Varying a nanobody against a bacterial anti-sigma factor antagonist

The target is a bacterial anti-sigma factor antagonist, a type of protein that helps regulate transcription.

Target sequence: MAMRGSLVIGLNTDLDHHLADEIREVIDEVVEERGIRSIIFDFSKVTFMDSSGIGLIMGRYKKMHRTGRIAIVSPCRNVERILQISGLYKIVTVFGELGEAIESCEVHDDQICAGGGRNNAKY

The binder is a nanobody, numbered sequentially along its chain and not by an antibody scheme.

Starting nanobody: QVQLQESGGGLVQAGGSLRLSCAASGSISASASWGWYRQAPGKQREFVAISLQHFTLYAGSVKGRFTISRDNAKNTVYLQMNSLEPEDTAVYYCNVDQDGDEYWGQGTQVTVSA

Structure prediction before any mutation:
Amino acid sequence: MAMRGSLVIGLNTDLDHHLADEIREVIDEVVEERGIRSIIFDFSKVTFMDSSGIGLIMGRYKKMHRTGRIAIVSPCRNVERILQISGLYKIVTVFGELGEAIESCEVHDDQICAGGGRNNAKY
Amino acid sequence: QVQLQESGGGLVQAGGSLRLSCAASGSISASASWGWYRQAPGKQREFVAISLQHFTLYAGSVKGRFTISRDNAKNTVYLQMNSLEPEDTAVYYCNVDQDGDEYWGQGTQVTVSA
């Protein structure tokens, strides 16, 4: 049963290797079985992310073979710094609020912008 | 043996709210996943929300409007549904997955009128 759409992941704690492992086990099944094209990570409760979190995000980008999109919502300054240093800004889009991320991912699902030039732009 | 009983469904006008409940009989591990799924007429069952021990998952179409929560003391999971739209009309099913054993409720109807 394949469904197009986005998956929102609400992180209830910092993204360390324990949480990254739990998420990986669940997400890989859901993404493959449901045809998910966008993953939105809600970082509003997150103050820290280590290399395991970076690996989780990069690994999911690779699994979607560049046809999917990854969004990060409400990252704090520490996480923004990690995104810059790790190079993740090349593969994720950052939003200040969850609603913006959901609208953006649904618009890019298959779509045509009414006159906007965003089809060929980064993010 | 685990049995699930949903409640809280009904008829509501667009823009309204409903709160679904799913109570479990039997022992549920803290590491079990609780989920809500829905099936509209003529469509395949789709994922709505899943609560795990340390994180939650939502279908993007419902995030911001629906909130899953649990009350471990009552062995119950809830789905708060706000800003309902006619497209949310469906039978909503509760699901628990515990150590590879999957349990389903019988479903509760939600109907959202224009």

The site centers on a target strand running from Ser6 to Leu11, the loop after it, and a neighboring helix that carries Leu19, Glu22, Ile23 and Val26. All structures and effects on binding described here come from computation, with nothing measured.

The nanobody starts with its CDR2 region lying along that strand. Its His54, Thr56, Tyr58 and framework Gly60 form backbone hydrogen bonds with the target's Asn12, Gly10, Val8 and Ser6, respectively. In between, nanobody Phe55 rests against the helix and Leu57 against the strand. Each variant is made from the current lead, initially this design, and compared with it.

1. Thr56→Ser, in CDR2, leaves predicted binding about where it was. Either residue makes the backbone hydrogen bond to the target's Gly10, so the methyl group of threonine seems to add little. The starting design remains the current lead.

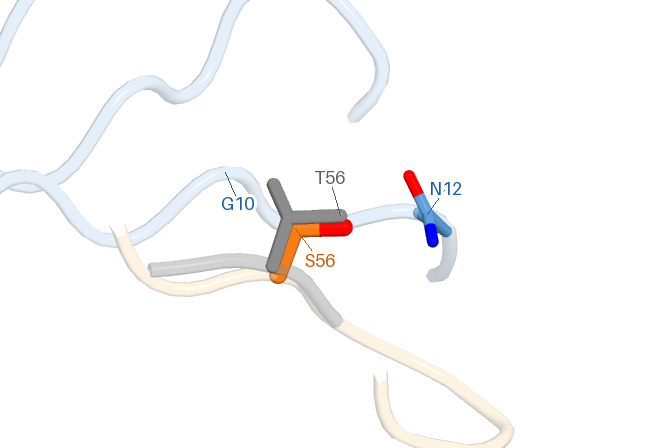
Thr56→Ser beside target Gly10 and Asn12, with the old side chain in gray, the new one in orange and target residues in blue. The close-ups each come from a single predicted structure, whose polar contacts are dashed; a bond that most other predictions lack is treated as absent in the text.

2. Leu57→Tyr is disfavored by the calculation. Leucine lies against the target's Leu7 and Ile9, whereas the tyrosine variant cannot be placed reliably. A rigid ring with a polar tip may fit poorly among these aliphatic side chains. Leucine stays.

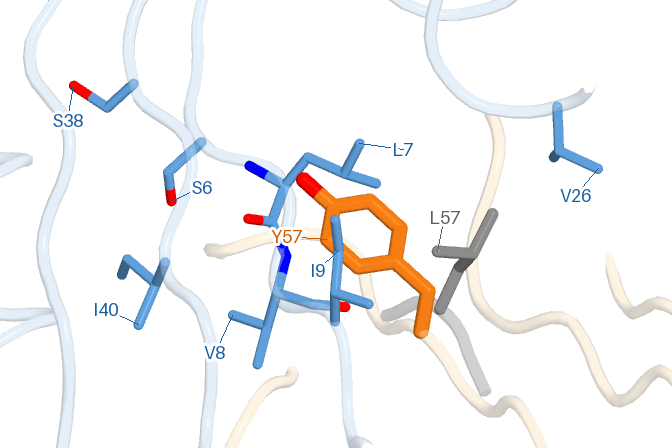
Leu57→Tyr overlaid on the earlier pose, near target Leu7, Ile9 and Val26.

3. Phe55→Leu gives a poorer predicted binder and is dropped. The phenylalanine ring covers Leu19, Glu22, Ile23 and Val26 on the target helix, and with leucine the binding position becomes uncertain. Hydrophobicity alone appears insufficient, perhaps because this surface needs a broader side chain.

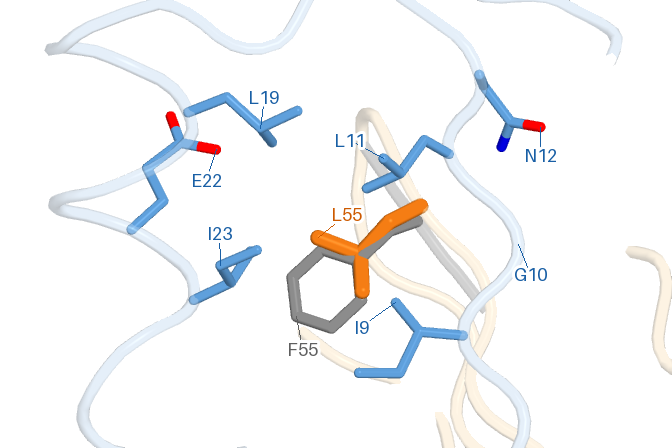
Phe55→Leu with target Leu19, Glu22 and Ile23.

4. Tyr58→Phe, also in CDR2, is a predicted gain. The backbone hydrogen bond to target Val8 persists and no new contact appears, so the contacts do not explain the result. Possibly the hydroxyl was a small liability near a nonpolar surface. Phe58 enters the current lead.

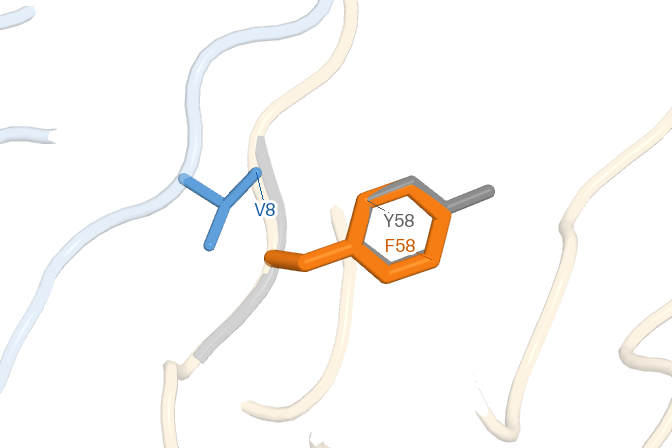
Tyr58→Phe next to target Val8.

5. Leu57→Lys is predicted to destabilize the complex severely. The packing against target Leu7 and Ile9 gives way to a model with no dependable arrangement. Burying a positive charge among hydrocarbon side chains is costly, which is the likely reason. The change is discarded.

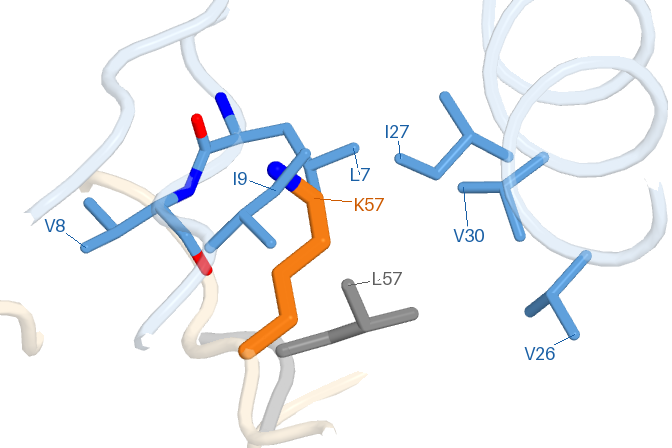
Leu57→Lys superimposed on the earlier pose, among target Leu7, Ile9, Val26 and Ile27.

6. Leu57→Ala makes little difference to the calculation. Alanine still touches target Ile9 but no longer reaches Leu7, while the nanobody's framework Phe47 picks up target Val30, which may compensate. A small nonpolar residue is evidently tolerated, though the current lead keeps leucine.

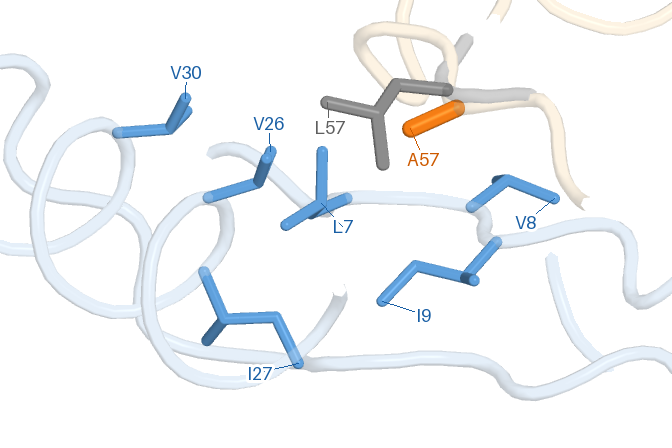
Leu57→Ala with target Leu7, Ile9 and Val30.

7. With Leu57→Gln comes a large predicted loss. Glutamine is close to leucine in size, yet no trustworthy pose emerges. Its amide would probably lack hydrogen-bond partners beside target Leu7 and Ile9, suggesting that even uncharged polarity is unwelcome. Leu57 is retained.

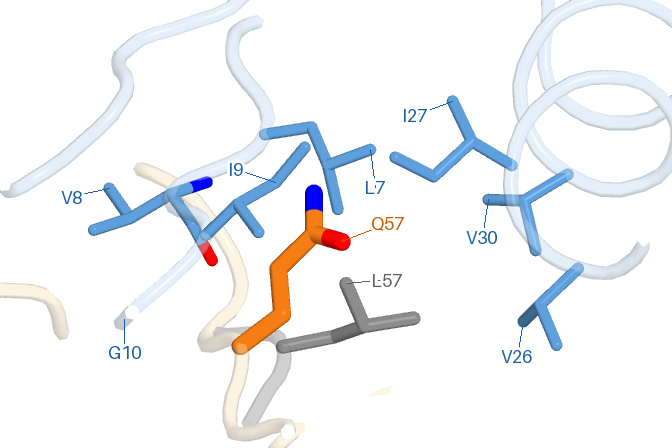
Leu57→Gln placed on the earlier pose, near target Leu7, Ile9 and Ile27.

8. His54→Asn, in CDR2, is roughly neutral for predicted binding. Asparagine preserves the backbone bond to target Asn12 and adds a hydrogen bond to Glu22. That bond may merely replace ones both groups could make with water. The current lead keeps histidine.

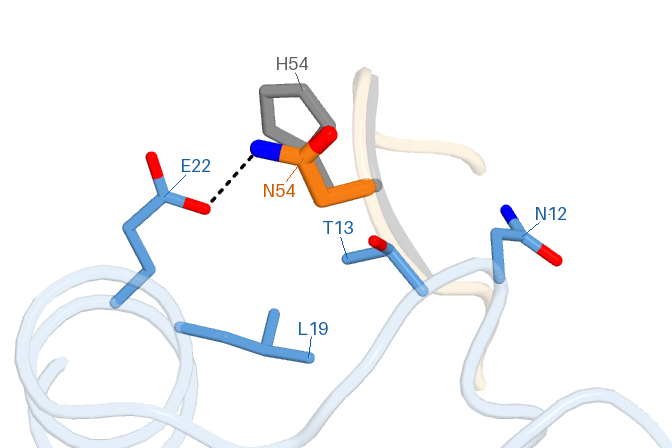
His54→Asn near target Asn12 and Glu22.

9. Phe58→Trp is favored by the calculation. Phenylalanine holds target Val8 only through the backbone, whereas tryptophan keeps that bond and also lays its larger ring against the valine. The nanobody's Leu57 now reaches target Ile27 too. The extra buried nonpolar surface plausibly accounts for the gain, and Trp58 is carried forward.

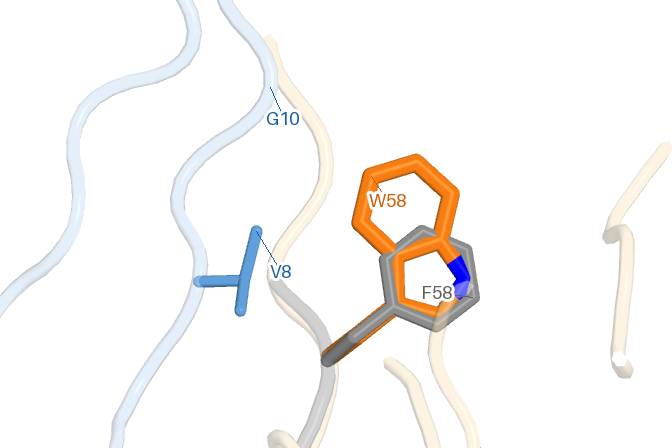
Phe58→Trp with target Val8 and Gly10.

10. Leu57→Met yields a better predicted binder. Methionine retains leucine's contacts with target Leu7, Ile9 and Ile27 and extends to Val26. Long, flexible and nonpolar, it seems able to settle into the space between strand and helix. The current lead now has Met57 and Trp58.

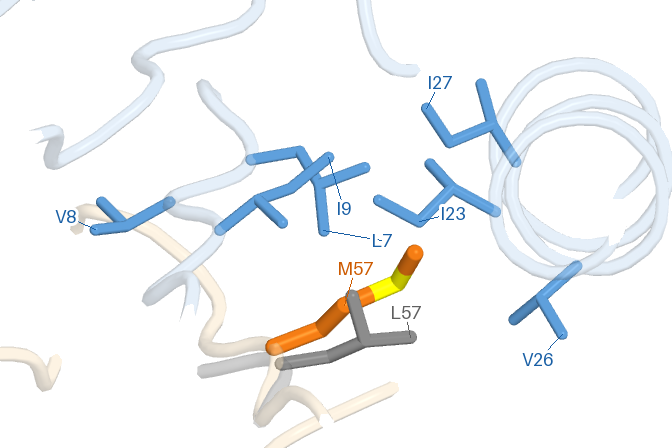
Leu57→Met among target Leu7, Ile9, Val26 and Ile27.

11. Thr56→Leu is strongly disfavored by the calculation and is set aside. The backbone bond to target Gly10 survives, so the contacts offer no explanation. Threonine generally suits strands well, but serine's earlier tolerance argues against a need for its branched shape.

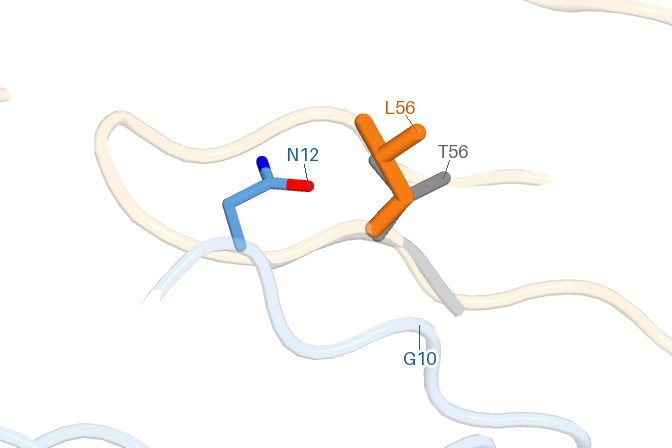
Thr56→Leu alongside target Gly10 and Asn12.

12. Leu52→Ile, Trp58→Tyr and Ala59→Arg, all in CDR2, together produce a predicted loss. Ile52 grazes target Val26, where leucine had no steady contact. Arg59 trades alanine's faint touch on Ser6 for a salt bridge with target Glu33, and nanobody Phe47 and Ser61 gain backbone hydrogen bonds to target Glu33 and Glu106, respectively. Tyr58, however, keeps only the backbone bond to Val8 and loses the ring packing. That fits the earlier results at position 58, but no single change can be blamed. None is kept.

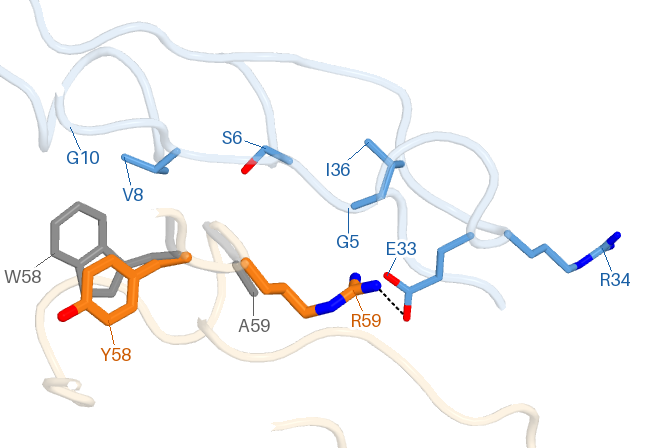
Trp58→Tyr and Ala59→Arg with target Ser6, Val8 and Glu33.

13. Phe55→Arg makes a much poorer predicted binder. Arginine forms a salt bridge with target Glu22 and a hydrogen bond with Asn12, and still touches Leu19. It gives up phenylalanine's packing on Leu11, Ile23 and Val26, and nanobody His54 and Thr56 lose their backbone bonds to the target. The ring appears to anchor this end of the strand pairing in a way the charge cannot, and Phe55 stays.

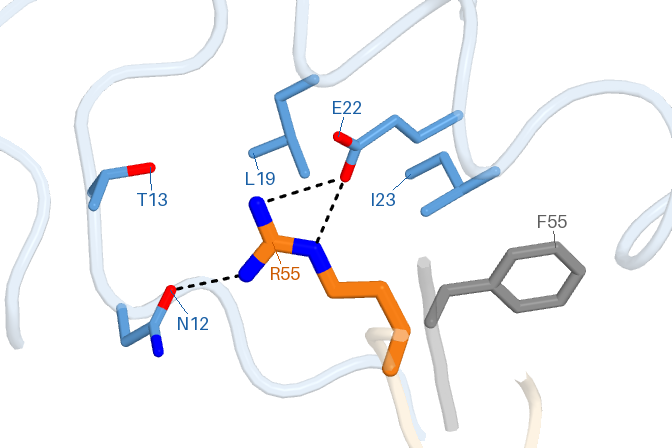
Phe55→Arg with the old binder overlaid on the new pose, near target Asn12, Leu19 and Glu22.

14. Met57→Asp is predicted to destabilize the complex sharply. Methionine nestles among target Leu7, Ile9, Val26 and Ile27, while the aspartate variant finds no convincing placement. As with lysine, the likely cost is stripping water from a charged group in an oily pocket. Methionine remains.

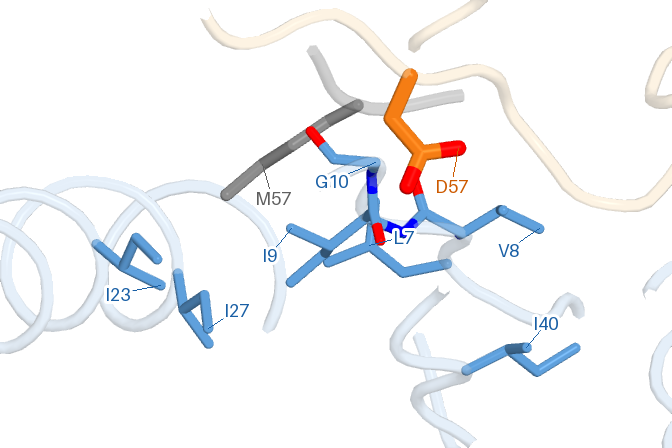
Met57→Asp laid over the earlier pose, with target Leu7, Ile9 and Ile27.

15. Leu52→Gly and Gln53→Glu in CDR2, with Asp97→Lys in CDR3, bring a large predicted gain. Neither Leu52 nor Asp97 had a steady target contact, but Gly52 brushes target Glu22 and Lys97 forms a salt bridge with target Glu29. Gln53 only skimmed Asn12, whereas Glu53 makes a backbone hydrogen bond to Glu22, despite bringing like charges together. Nanobody His54 also gains hydrogen bonds to Glu22, and framework Arg45 a backbone bond to target Arg34, while Phe55 loses touch with target Leu11 and Leu19. Glycine may let the loop resettle, and lysine suits the acidic helix, but their contributions cannot be separated. All three changes join the current lead.

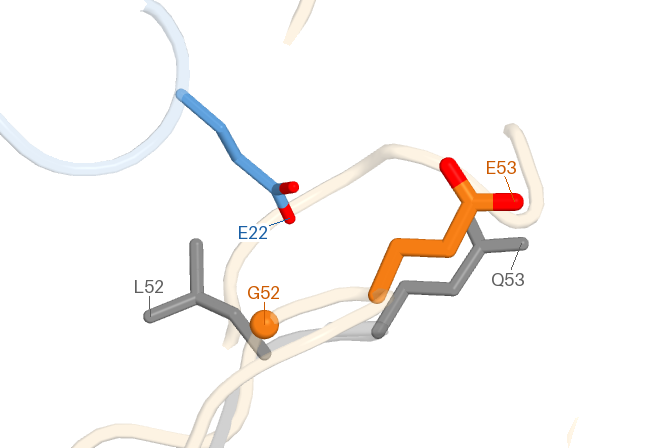
Gln53→Glu and Leu52→Gly beside target Glu22.

16. Ala30→Ser, in CDR1, has no clear effect on predicted binding. Neither residue makes lasting contact with the target. A salt bridge appears elsewhere, between nanobody Glu46 and target Arg34, without evident benefit. The change is not adopted.

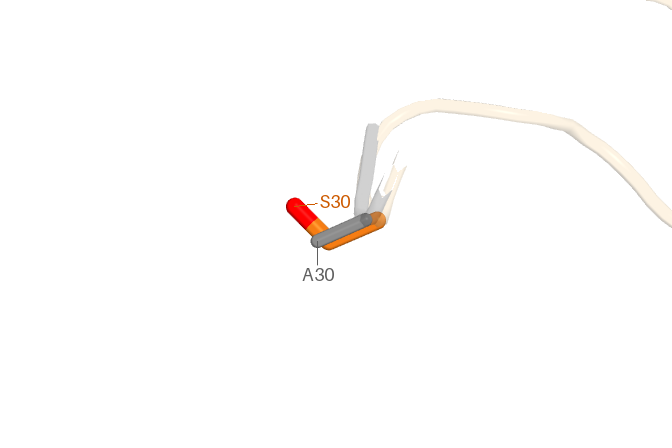
Ala30→Ser, with no target residue close enough to draw.

17. Thr56→Ser, now made in the updated lead, comes out about even in the calculation. The backbone bond to target Gly10 is again intact, as expected for an interaction that does not use the side chain. Threonine is kept.

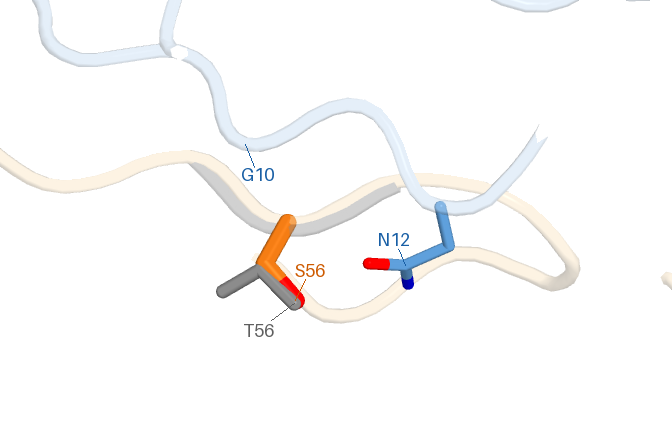
Thr56→Ser near target Gly10 and Asn12.

18. Thr56→Leu, also repeated in this background, leaves predicted binding essentially unchanged. The bond to target Gly10 holds, although nanobody Arg45 loses its backbone bond to target Arg34. Leucine's earlier large penalty thus seems to depend on the surrounding sequence, for reasons the contacts do not reveal. The current lead stands.

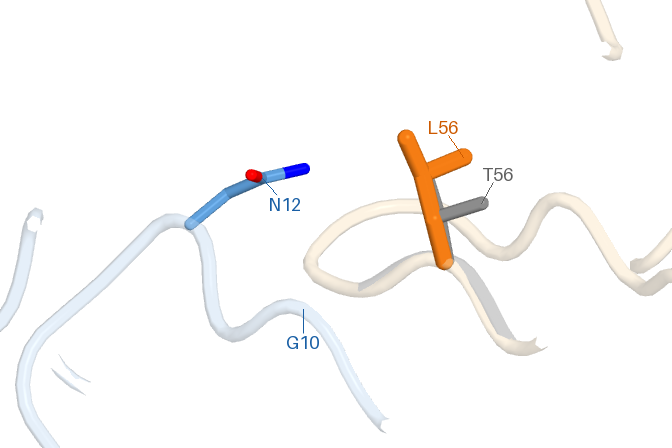
Thr56→Leu near target Gly10 and Asn12.

The best design overall is variant 15, which carries Leu52→Gly, Gln53→Glu, Leu57→Met, Tyr58→Trp and Asp97→Lys. It is a far better predicted binder than the starting nanobody, and its interface is modelled with confidence.

Final nanobody: QVQLQESGGGLVQAGGSLRLSCAASGSISASASWGWYRQAPGKQREFVAISGEHFTMWAGSVKGRFTISRDNAKNTVYLQMNSLEPEDTAVYYCNVKQDGDEYWGQGTQVTVSA

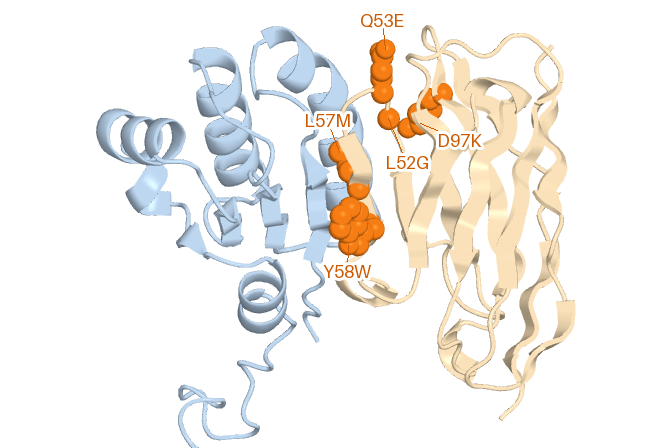
The whole final complex, with the target in pale blue, the nanobody in pale orange and side chains that differ from the start as orange spheres.

For this target, the predictions favor a binder that pairs with the exposed strand through the backbone of positions 54, 56, 58 and 60, with nonpolar side chains anchoring the arrangement. Position 55 does best with phenylalanine against the target's Ile23 and Val26. Position 57 prefers methionine, which in the final design reaches target Leu7, Ile9, Ile23, Val26 and Ile27. Position 58 prefers tryptophan over target Val8. Framework Phe47 extends this nonpolar core to target Leu7 and Val30.

Around the core, the favored design has Gly52 and Glu53 beside target Glu22 and Lys97 paired with target Glu29, a combination supported only as a set. Position 54 accepts histidine or asparagine, and position 56 threonine or serine, while leucine at 56 is risky in some backgrounds. The predictions advise against charged or polar residues at 57, tyrosine included, against leucine or arginine at 55, and against trading nonpolar packing or strand pairing for an extra salt bridge.